User: What surface does this minibinder cover on its target, the reductase subunit of a flavin-dependent monooxygenase from Actinomycetes?

Target: MATKIIENRYGERNKEVSERYLRDVFGSFVTGVTVVTAATGDGFAGFTVNSFTSVSLSPPIVLFCADLGSATATRIEGSGAFAVNILGRHQKELSDRFCTSGCDRFSGVEVASAATGAPILHDALAYVDCELDGAATAGDHRILLGRVLSAGRLCDDKEPLAFYQGGYR

Starting binder: SEEYVILPLKEAEERAHRKAIARAKRLLREKLKEMSREEIEELLEEKKEALKENEKNKDMEPQQKRFLREYLEAQIKEIEKAL

Predicted complex (target, then binder):
Amino acid sequence: MATKIIENRYGERNKEVSERYLRDVFGSFVTGVTVVTAATGDGFAGFTVNSFTSVSLSPPIVLFCADLGSATATRIEGSGAFAVNILGRHQKELSDRFCTSGCDRFSGVEVASAATGAPILHDALAYVDCELDGAATAGDHRILLGRVLSAGRLCDDKEPLAFYQGGYR
Amino acid sequence: SEEYVILPLKEAEERAHRKAIARAKRLLREKLKEMSREEIEELLEEKKEALKENEKNKDMEPQQKRFLREYLEAQIKEIEKAL
């Protein structure tokens, strides 16, 4: 593949790419929605994440990315463990709650416990319970890798919550 | 390994707190093996100061304050063992 062709086309079109324009472009890629949860030194923490990716099956590894300025992500990294809760369409309000500052995010939420103690959102479609397996900084984000200790499907008759073009589908 | 268990929220919080303390102690032991004595003493001072700040924080819920106090106390004890 010719490097000159790829660089010219890509570079010319993206030379003055604004953050807003990038968010618009990235919005063309549909994702699921998760809530990442943990048991930290001062209690439960959790926040909504749509950057979850499976990385490896053997050994079982996942990742997610979080803004470097996220206090919740910092608390989760410090705790050394987290769970990823894959949300269903019925959980739009829960997703919004875990994006919102200044509320009791876990009030009224049915939780389960597994190996790490991270709260698992029982009404989700599935969960992945992890110990932290590494982290890295890339630009303005932190990548957190998790080694999976246990995982399960919780609901198999409900539609996934999808995020597309800056909104839920 | 523990099985998947649905618990009342407060019971889940207490169980998770105990697990968080155990994990913090394990991770701290590994970290301390890589630190000089001076670095360990600095970490101890940082944790003691965090404990003082927690005691002064009147805006935290009582359970959060207790959880953080116990968490920090467990870490301090591990650090002191390394000195």

Reply: It covers mostly loops, with some strand and helix residues, where exposed backbone lies among hydrophobic and acidic side chains. All structures and changes in binding here come from computation, not experiment. Each design mutates the template, meaning the best binder so far, and is compared with it.

User: What do Tyr4Gly, Glu13Ser and Leu27Ile do?

Reply: The modelled interaction gets much weaker, and no reliable pose emerges. In the template's opening loop, Tyr4 nestles among target Ala112, Ile120, His122, Tyr127 and Leu154, hydrogen-bonding to His122. On binder helix 1, Glu13 rests against target Phe44, while Leu27 grazes target Ser79 and Gly80. Losing the ring is a plausible cause, though not isolated.

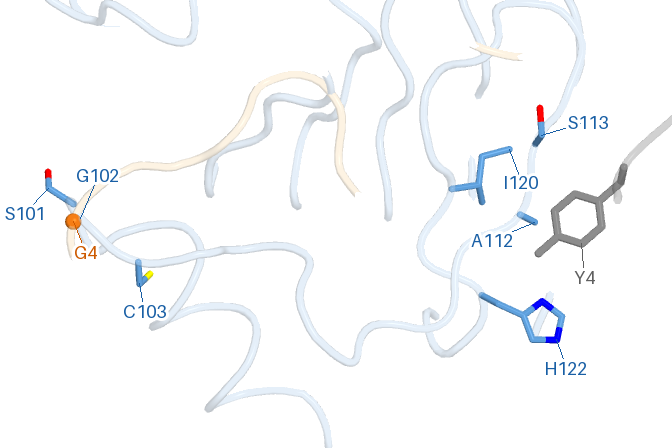
Tyr4Gly overlaid on the template's pose near target Ala112, Ile120 and His122, with the old side chain gray, the new residue orange and target residues blue. Each close-up shows one of several predicted models, with close polar atoms joined by dashes; a bond that most other predictions lack is treated as absent in the text.

User: And Leu7Phe with Leu27Ile?

Reply: The predicted effect is negative. Binder loop residue 7 trades its backbone hydrogen bond with target Val111 for packing on target Ser113, which binder Arg15 loses. Residue 27 remains marginal, so disturbed backbone pairing may be the cost.

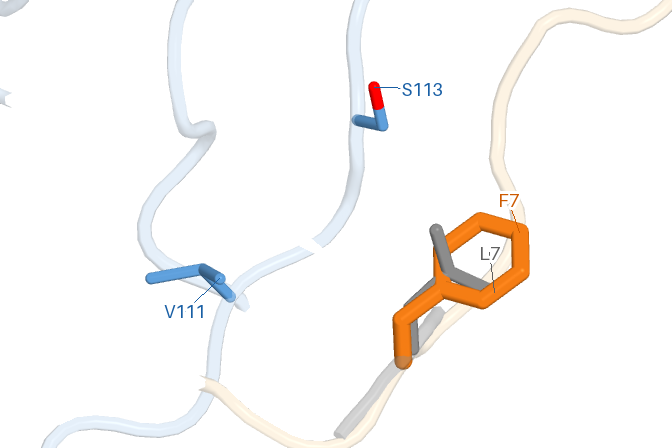
Leu7Phe beside target Val111 and Ser113.

User: How about Ala20Glu and Met60Asn?

Reply: The calculation strongly disfavors them and cannot place the binder reliably. Ala20, on helix 1, brushes target Ala39 and Thr40, and the binder's loop residue Met60 brushes target Asp42. Glutamate may be hard to accommodate where only a methyl group sits.

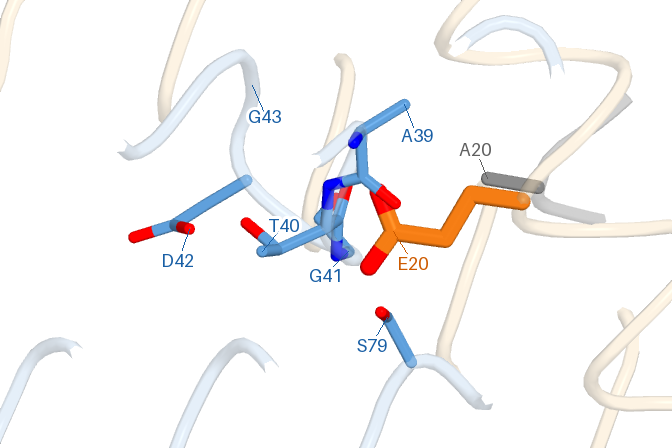
Ala20Glu overlaid on the template's pose near target Ala39, Thr40 and Asp42.

User: What happens with Glu13Trp, Leu27Tyr and Tyr71Asn?

Reply: They are expected to reduce affinity greatly, leaving the pose uncertain. Bulky rings arrive at positions facing target Phe44 and Ser79, while binder helix 3 loses the ring covering target Gly41. Either crowding or lost packing could be responsible.

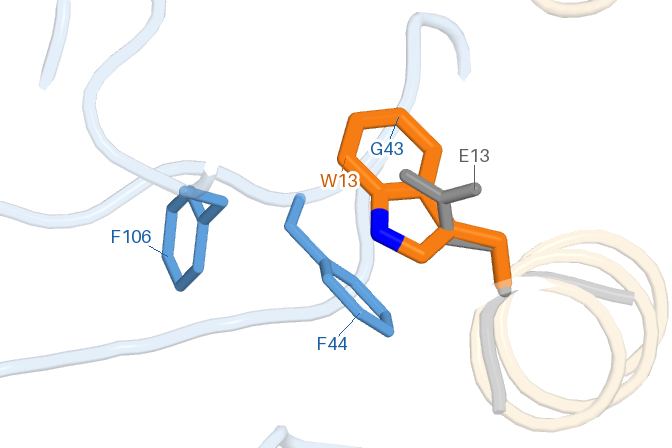
Glu13Trp with target Gly43, Phe44 and Phe106.

User: What about Arg26Met and Phe67Leu?

Reply: The modelled interaction gets weaker. Neutral methionine on helix 1 cannot keep the salt bridge to target Glu131, and binder Arg23 loses its hydrogen bond to target Ser79. On helix 3, Phe67 lies against target Asp42 and Gly43, whereas leucine only skims that loop. Either mutation could matter.

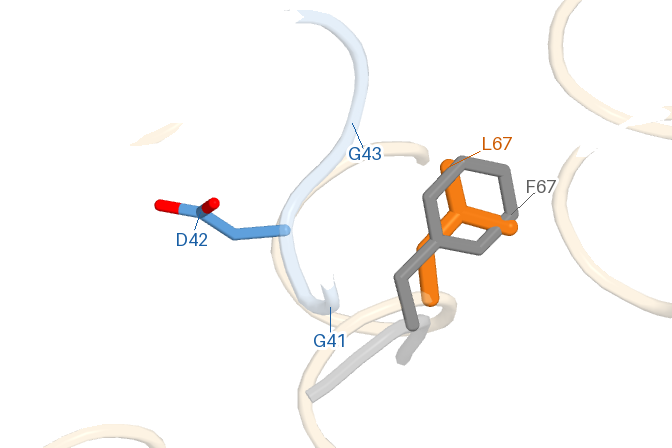
Phe67Leu beside target Gly41, Asp42 and Gly43.

User: And Phe67Met with Leu68Ala?

Reply: The predicted effect is positive, and this design becomes the template. Met67 only skims the target loop, and Ala68 stays against target Asp42 but loses the backbone hydrogen bond to Gly41. However, binder Gln64 now packs against Asp42 and hydrogen-bonds to its backbone, and binder Glu2 reaches target Ala115. Slimmer side chains may let helix 3 settle differently.

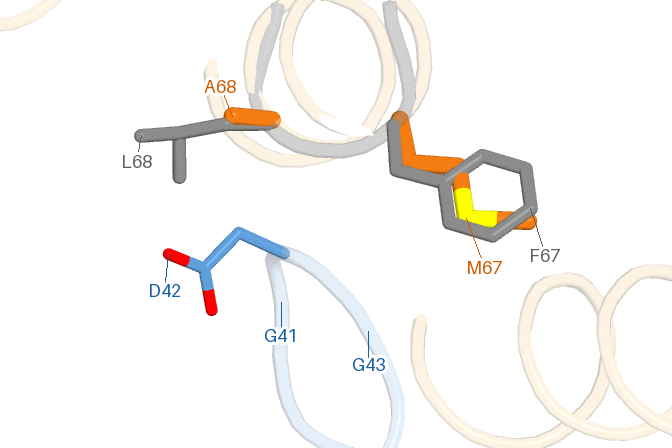
Leu68Ala and Phe67Met beside target Gly41, Asp42 and Gly43.

User: How do Tyr4Ile, Arg23Glu and Gln64Asn fare?

Reply: They are heavily disfavored by the calculation, with no dependable pose. Arg23, on helix 1, donates hydrogen bonds to the backbone of target Ser79 and Thr116, which a glutamate side chain cannot do. The binder also loses its Tyr4 ring and shortens the side chain reaching target Asp42, so several causes are possible.

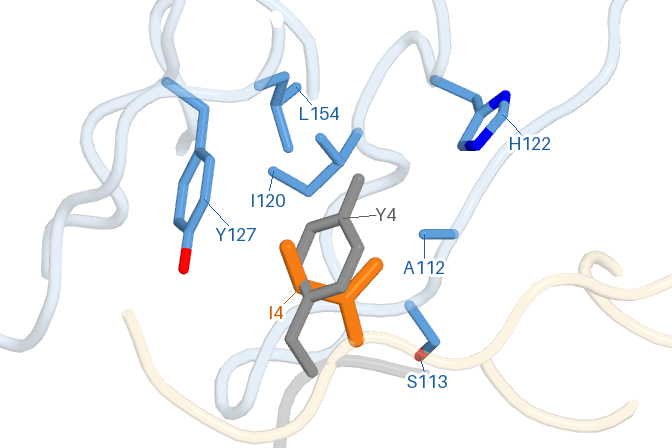
Tyr4Ile with target Ile120, His122, Tyr127 and Leu154.

User: What comes of Ile6Arg, Ala20Tyr and Gln64His?

Reply: The predicted effect is strongly negative, and the binder's placement is unresolved. The template's Ile6 lies against target Glu110 and His122. Arginine there might suit the acid, but it comes with a bulky ring near target Ala39 and a changed partner for target Asp42, obscuring its own effect.

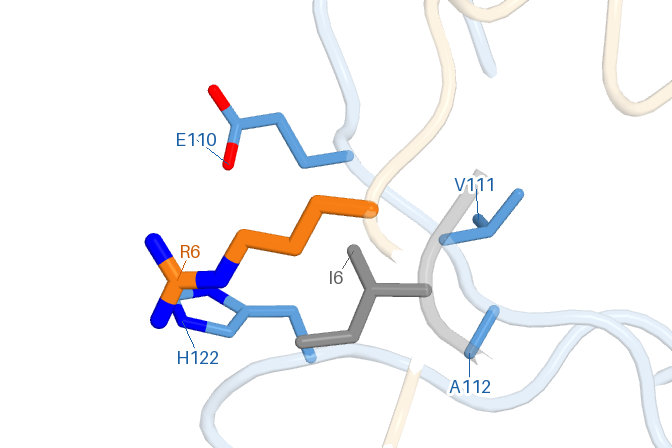
Ile6Arg near target Glu110, Val111 and His122.

User: What about Glu13Gln, Lys19Ile and Glu34Lys?

Reply: These helix 1 mutations are expected to enhance affinity, and all carry forward. Gln13 still rests on target Phe44. Ile19 keeps the packing on target Thr116 but gives up lysine's contacts with target Ala115, which binder Glu2 also leaves. Residue 34 has no lasting contact either way. The contacts don't explain the gain, though removing negative charge may suit this acidic surface.

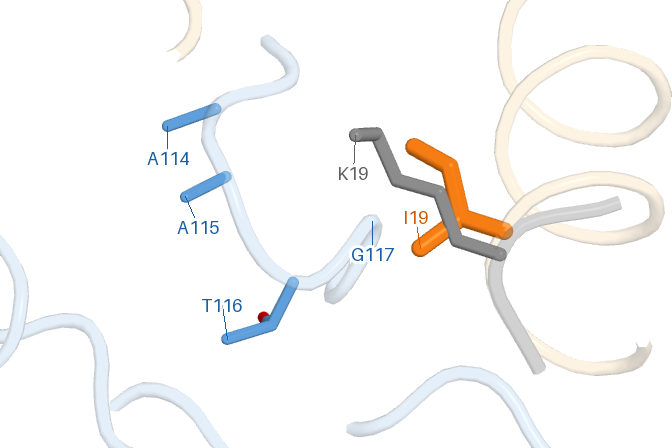
Lys19Ile beside target Ala115, Thr116 and Gly117.

User: And Tyr4Phe, Arg23Gln and Tyr71Gln?

Reply: The modelled interaction becomes far weaker, without a trustworthy pose. Phenylalanine lacks the hydroxyl available to target His122, residue 23 loses charge and reach, and target Gly41 loses its aromatic cover. The hydroxyl's own value remains unknown.

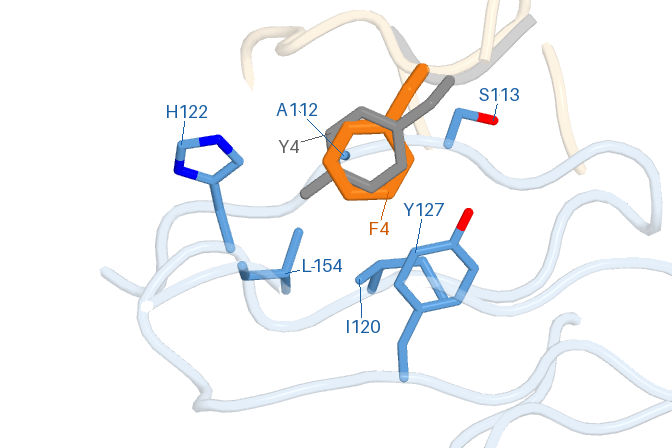
Tyr4Phe with target Ile120, His122 and Tyr127.

User: What do Ile6Phe and Arg15Trp do?

Reply: They are expected to reduce affinity sharply. Phe6 leaves target Glu110 for Val111 and Ala112 while keeping His122. On helix 1, Trp15 loses arginine's hydrogen bonds to target Ser113 and Ala114. Binder Arg23 gains contacts, but Tyr4 parts from target His122, and binder Val5 loses its backbone pairing with Ser113. The larger rings may unseat the opening loop.

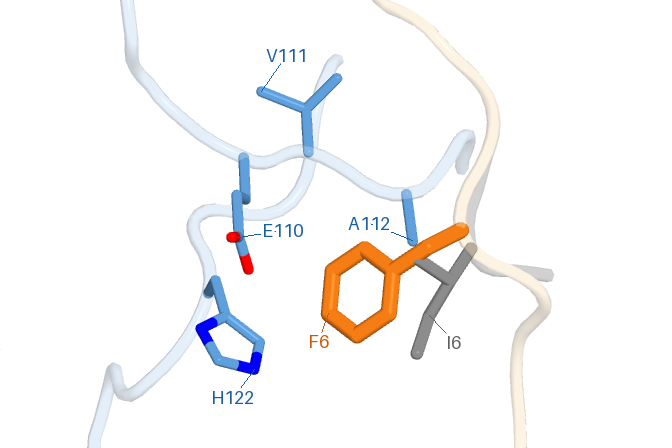
Ile6Phe near target Val111, Ala112 and His122.

User: How about Arg23Val and Met60Arg?

Reply: The calculation strongly disfavors the pair and finds no convincing pose. Valine cannot reproduce arginine's hydrogen bonds to target Ser79 and Thr116. Since binder Met60 hardly meets target Asp42, position 23 seems the likelier cause.

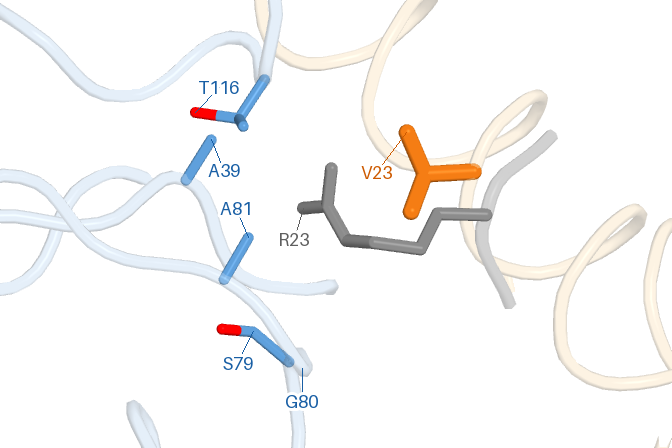
Arg23Val with target Ser79, Ala81 and Thr116.

User: And Arg23Ile, Leu27Phe and Tyr71Phe?

Reply: A large negative effect is predicted, again with an uncertain pose. Binder residue 23 loses its hydrogen-bonding group, residue 27 grows beside target Ser79 and Gly80, and the ring over target Gly41 loses its hydroxyl. This fits a need for arginine without proving it.

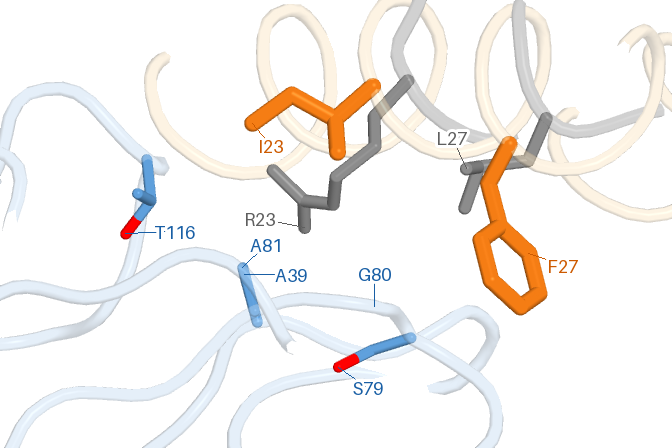
Arg23Ile and Leu27Phe with target Ser79, Gly80 and Thr116.

User: What happens with Ala16Gly, Glu61Lys and Gln64Ser?

Reply: The modelled interaction gets stronger, making this the template. In a binder loop, Lys61 forms a salt bridge with target Asp104, where glutamate has no stable partner. Gly16 gives up packing on target Phe44 and Gly117, but binder Ala20 and Arg23 now engage target Ala39, perhaps because helix 1 sits closer. Residue 64 only grazes target Asp42 before and after, while binder Met67 now packs there. No mutation can take sole credit.

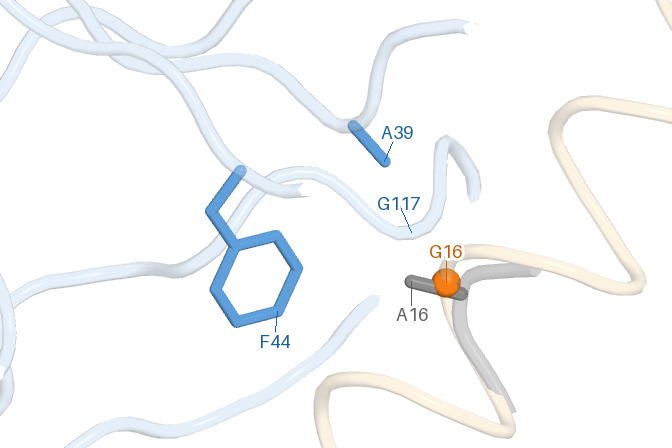
Ala16Gly near target Ala39, Phe44 and Gly117.

User: What about Glu3Val and Leu7Asp?

Reply: They are expected to reduce affinity greatly, and the pose shifts. Binder residue 3 loses its light contact with target Ser113 to Ala115, residue 7 loses its backbone bond to target Val111, and binder Tyr4 leaves target Ala112 and Ile120 and stops hydrogen-bonding to His122. Aspartate may support this extended backbone pairing poorly.

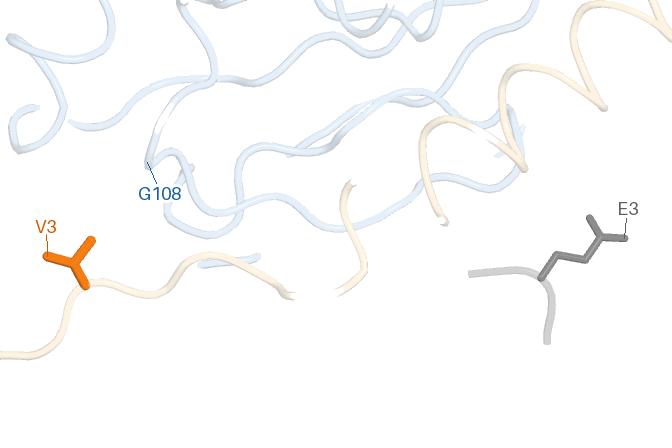
Glu3Val with target Gly108, the template overlaid on the new pose.

User: Which design is best overall, and what does this target want?

Reply: The design carrying Glu13Gln, Ala16Gly, Lys19Ile, Glu34Lys, Glu61Lys, Gln64Ser, Phe67Met and Leu68Ala is strongly favored over the start by the calculation, with a confidently predicted interface.

Its sequence: SEEYVILPLKEAQERGHRIAIARAKRLLREKLKKMSREEIEELLEEKKEALKENEKNKDMKPQSKRMAREYLEAQIKEIEKAL

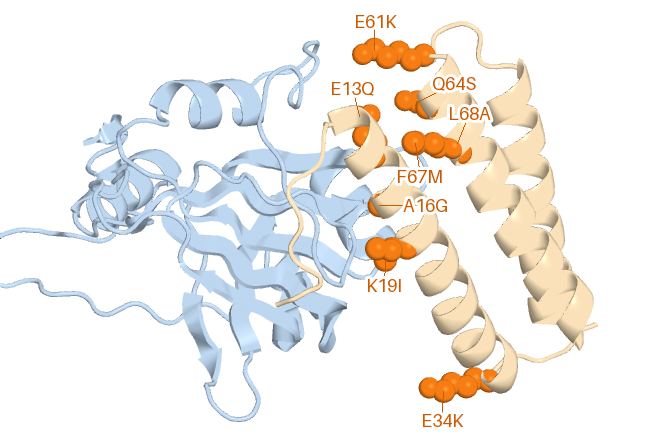
The final complex, with the target pale blue, the binder pale orange and side chains differing from the start as orange spheres.

The predictions favor an opening loop with Tyr4 among the target side chains around His122, and with Val5 and Leu7 pairing with the backbone of target Ser113 and Val111. On helix 1, they favor Leu9, Ala12 and Gln13 over target Phe44, small residues at 16 and 20, and hydrophobic Ile19 against target Thr116. Binder arginines 15 and 23 supply hydrogen bonds to exposed backbone, while Arg26 and Lys61 pair with target Glu131 and Asp104. Helix 3 covers target Gly41 and Asp42 with flexible Met67, small Ala68 and aromatic Tyr71.

Because the mutations come in groups, these preferences are inferences. The predictions argue against replacing binder Tyr4, Leu7, Arg23 or Tyr71, and against adding bulk at positions 6, 15, 20 or 27.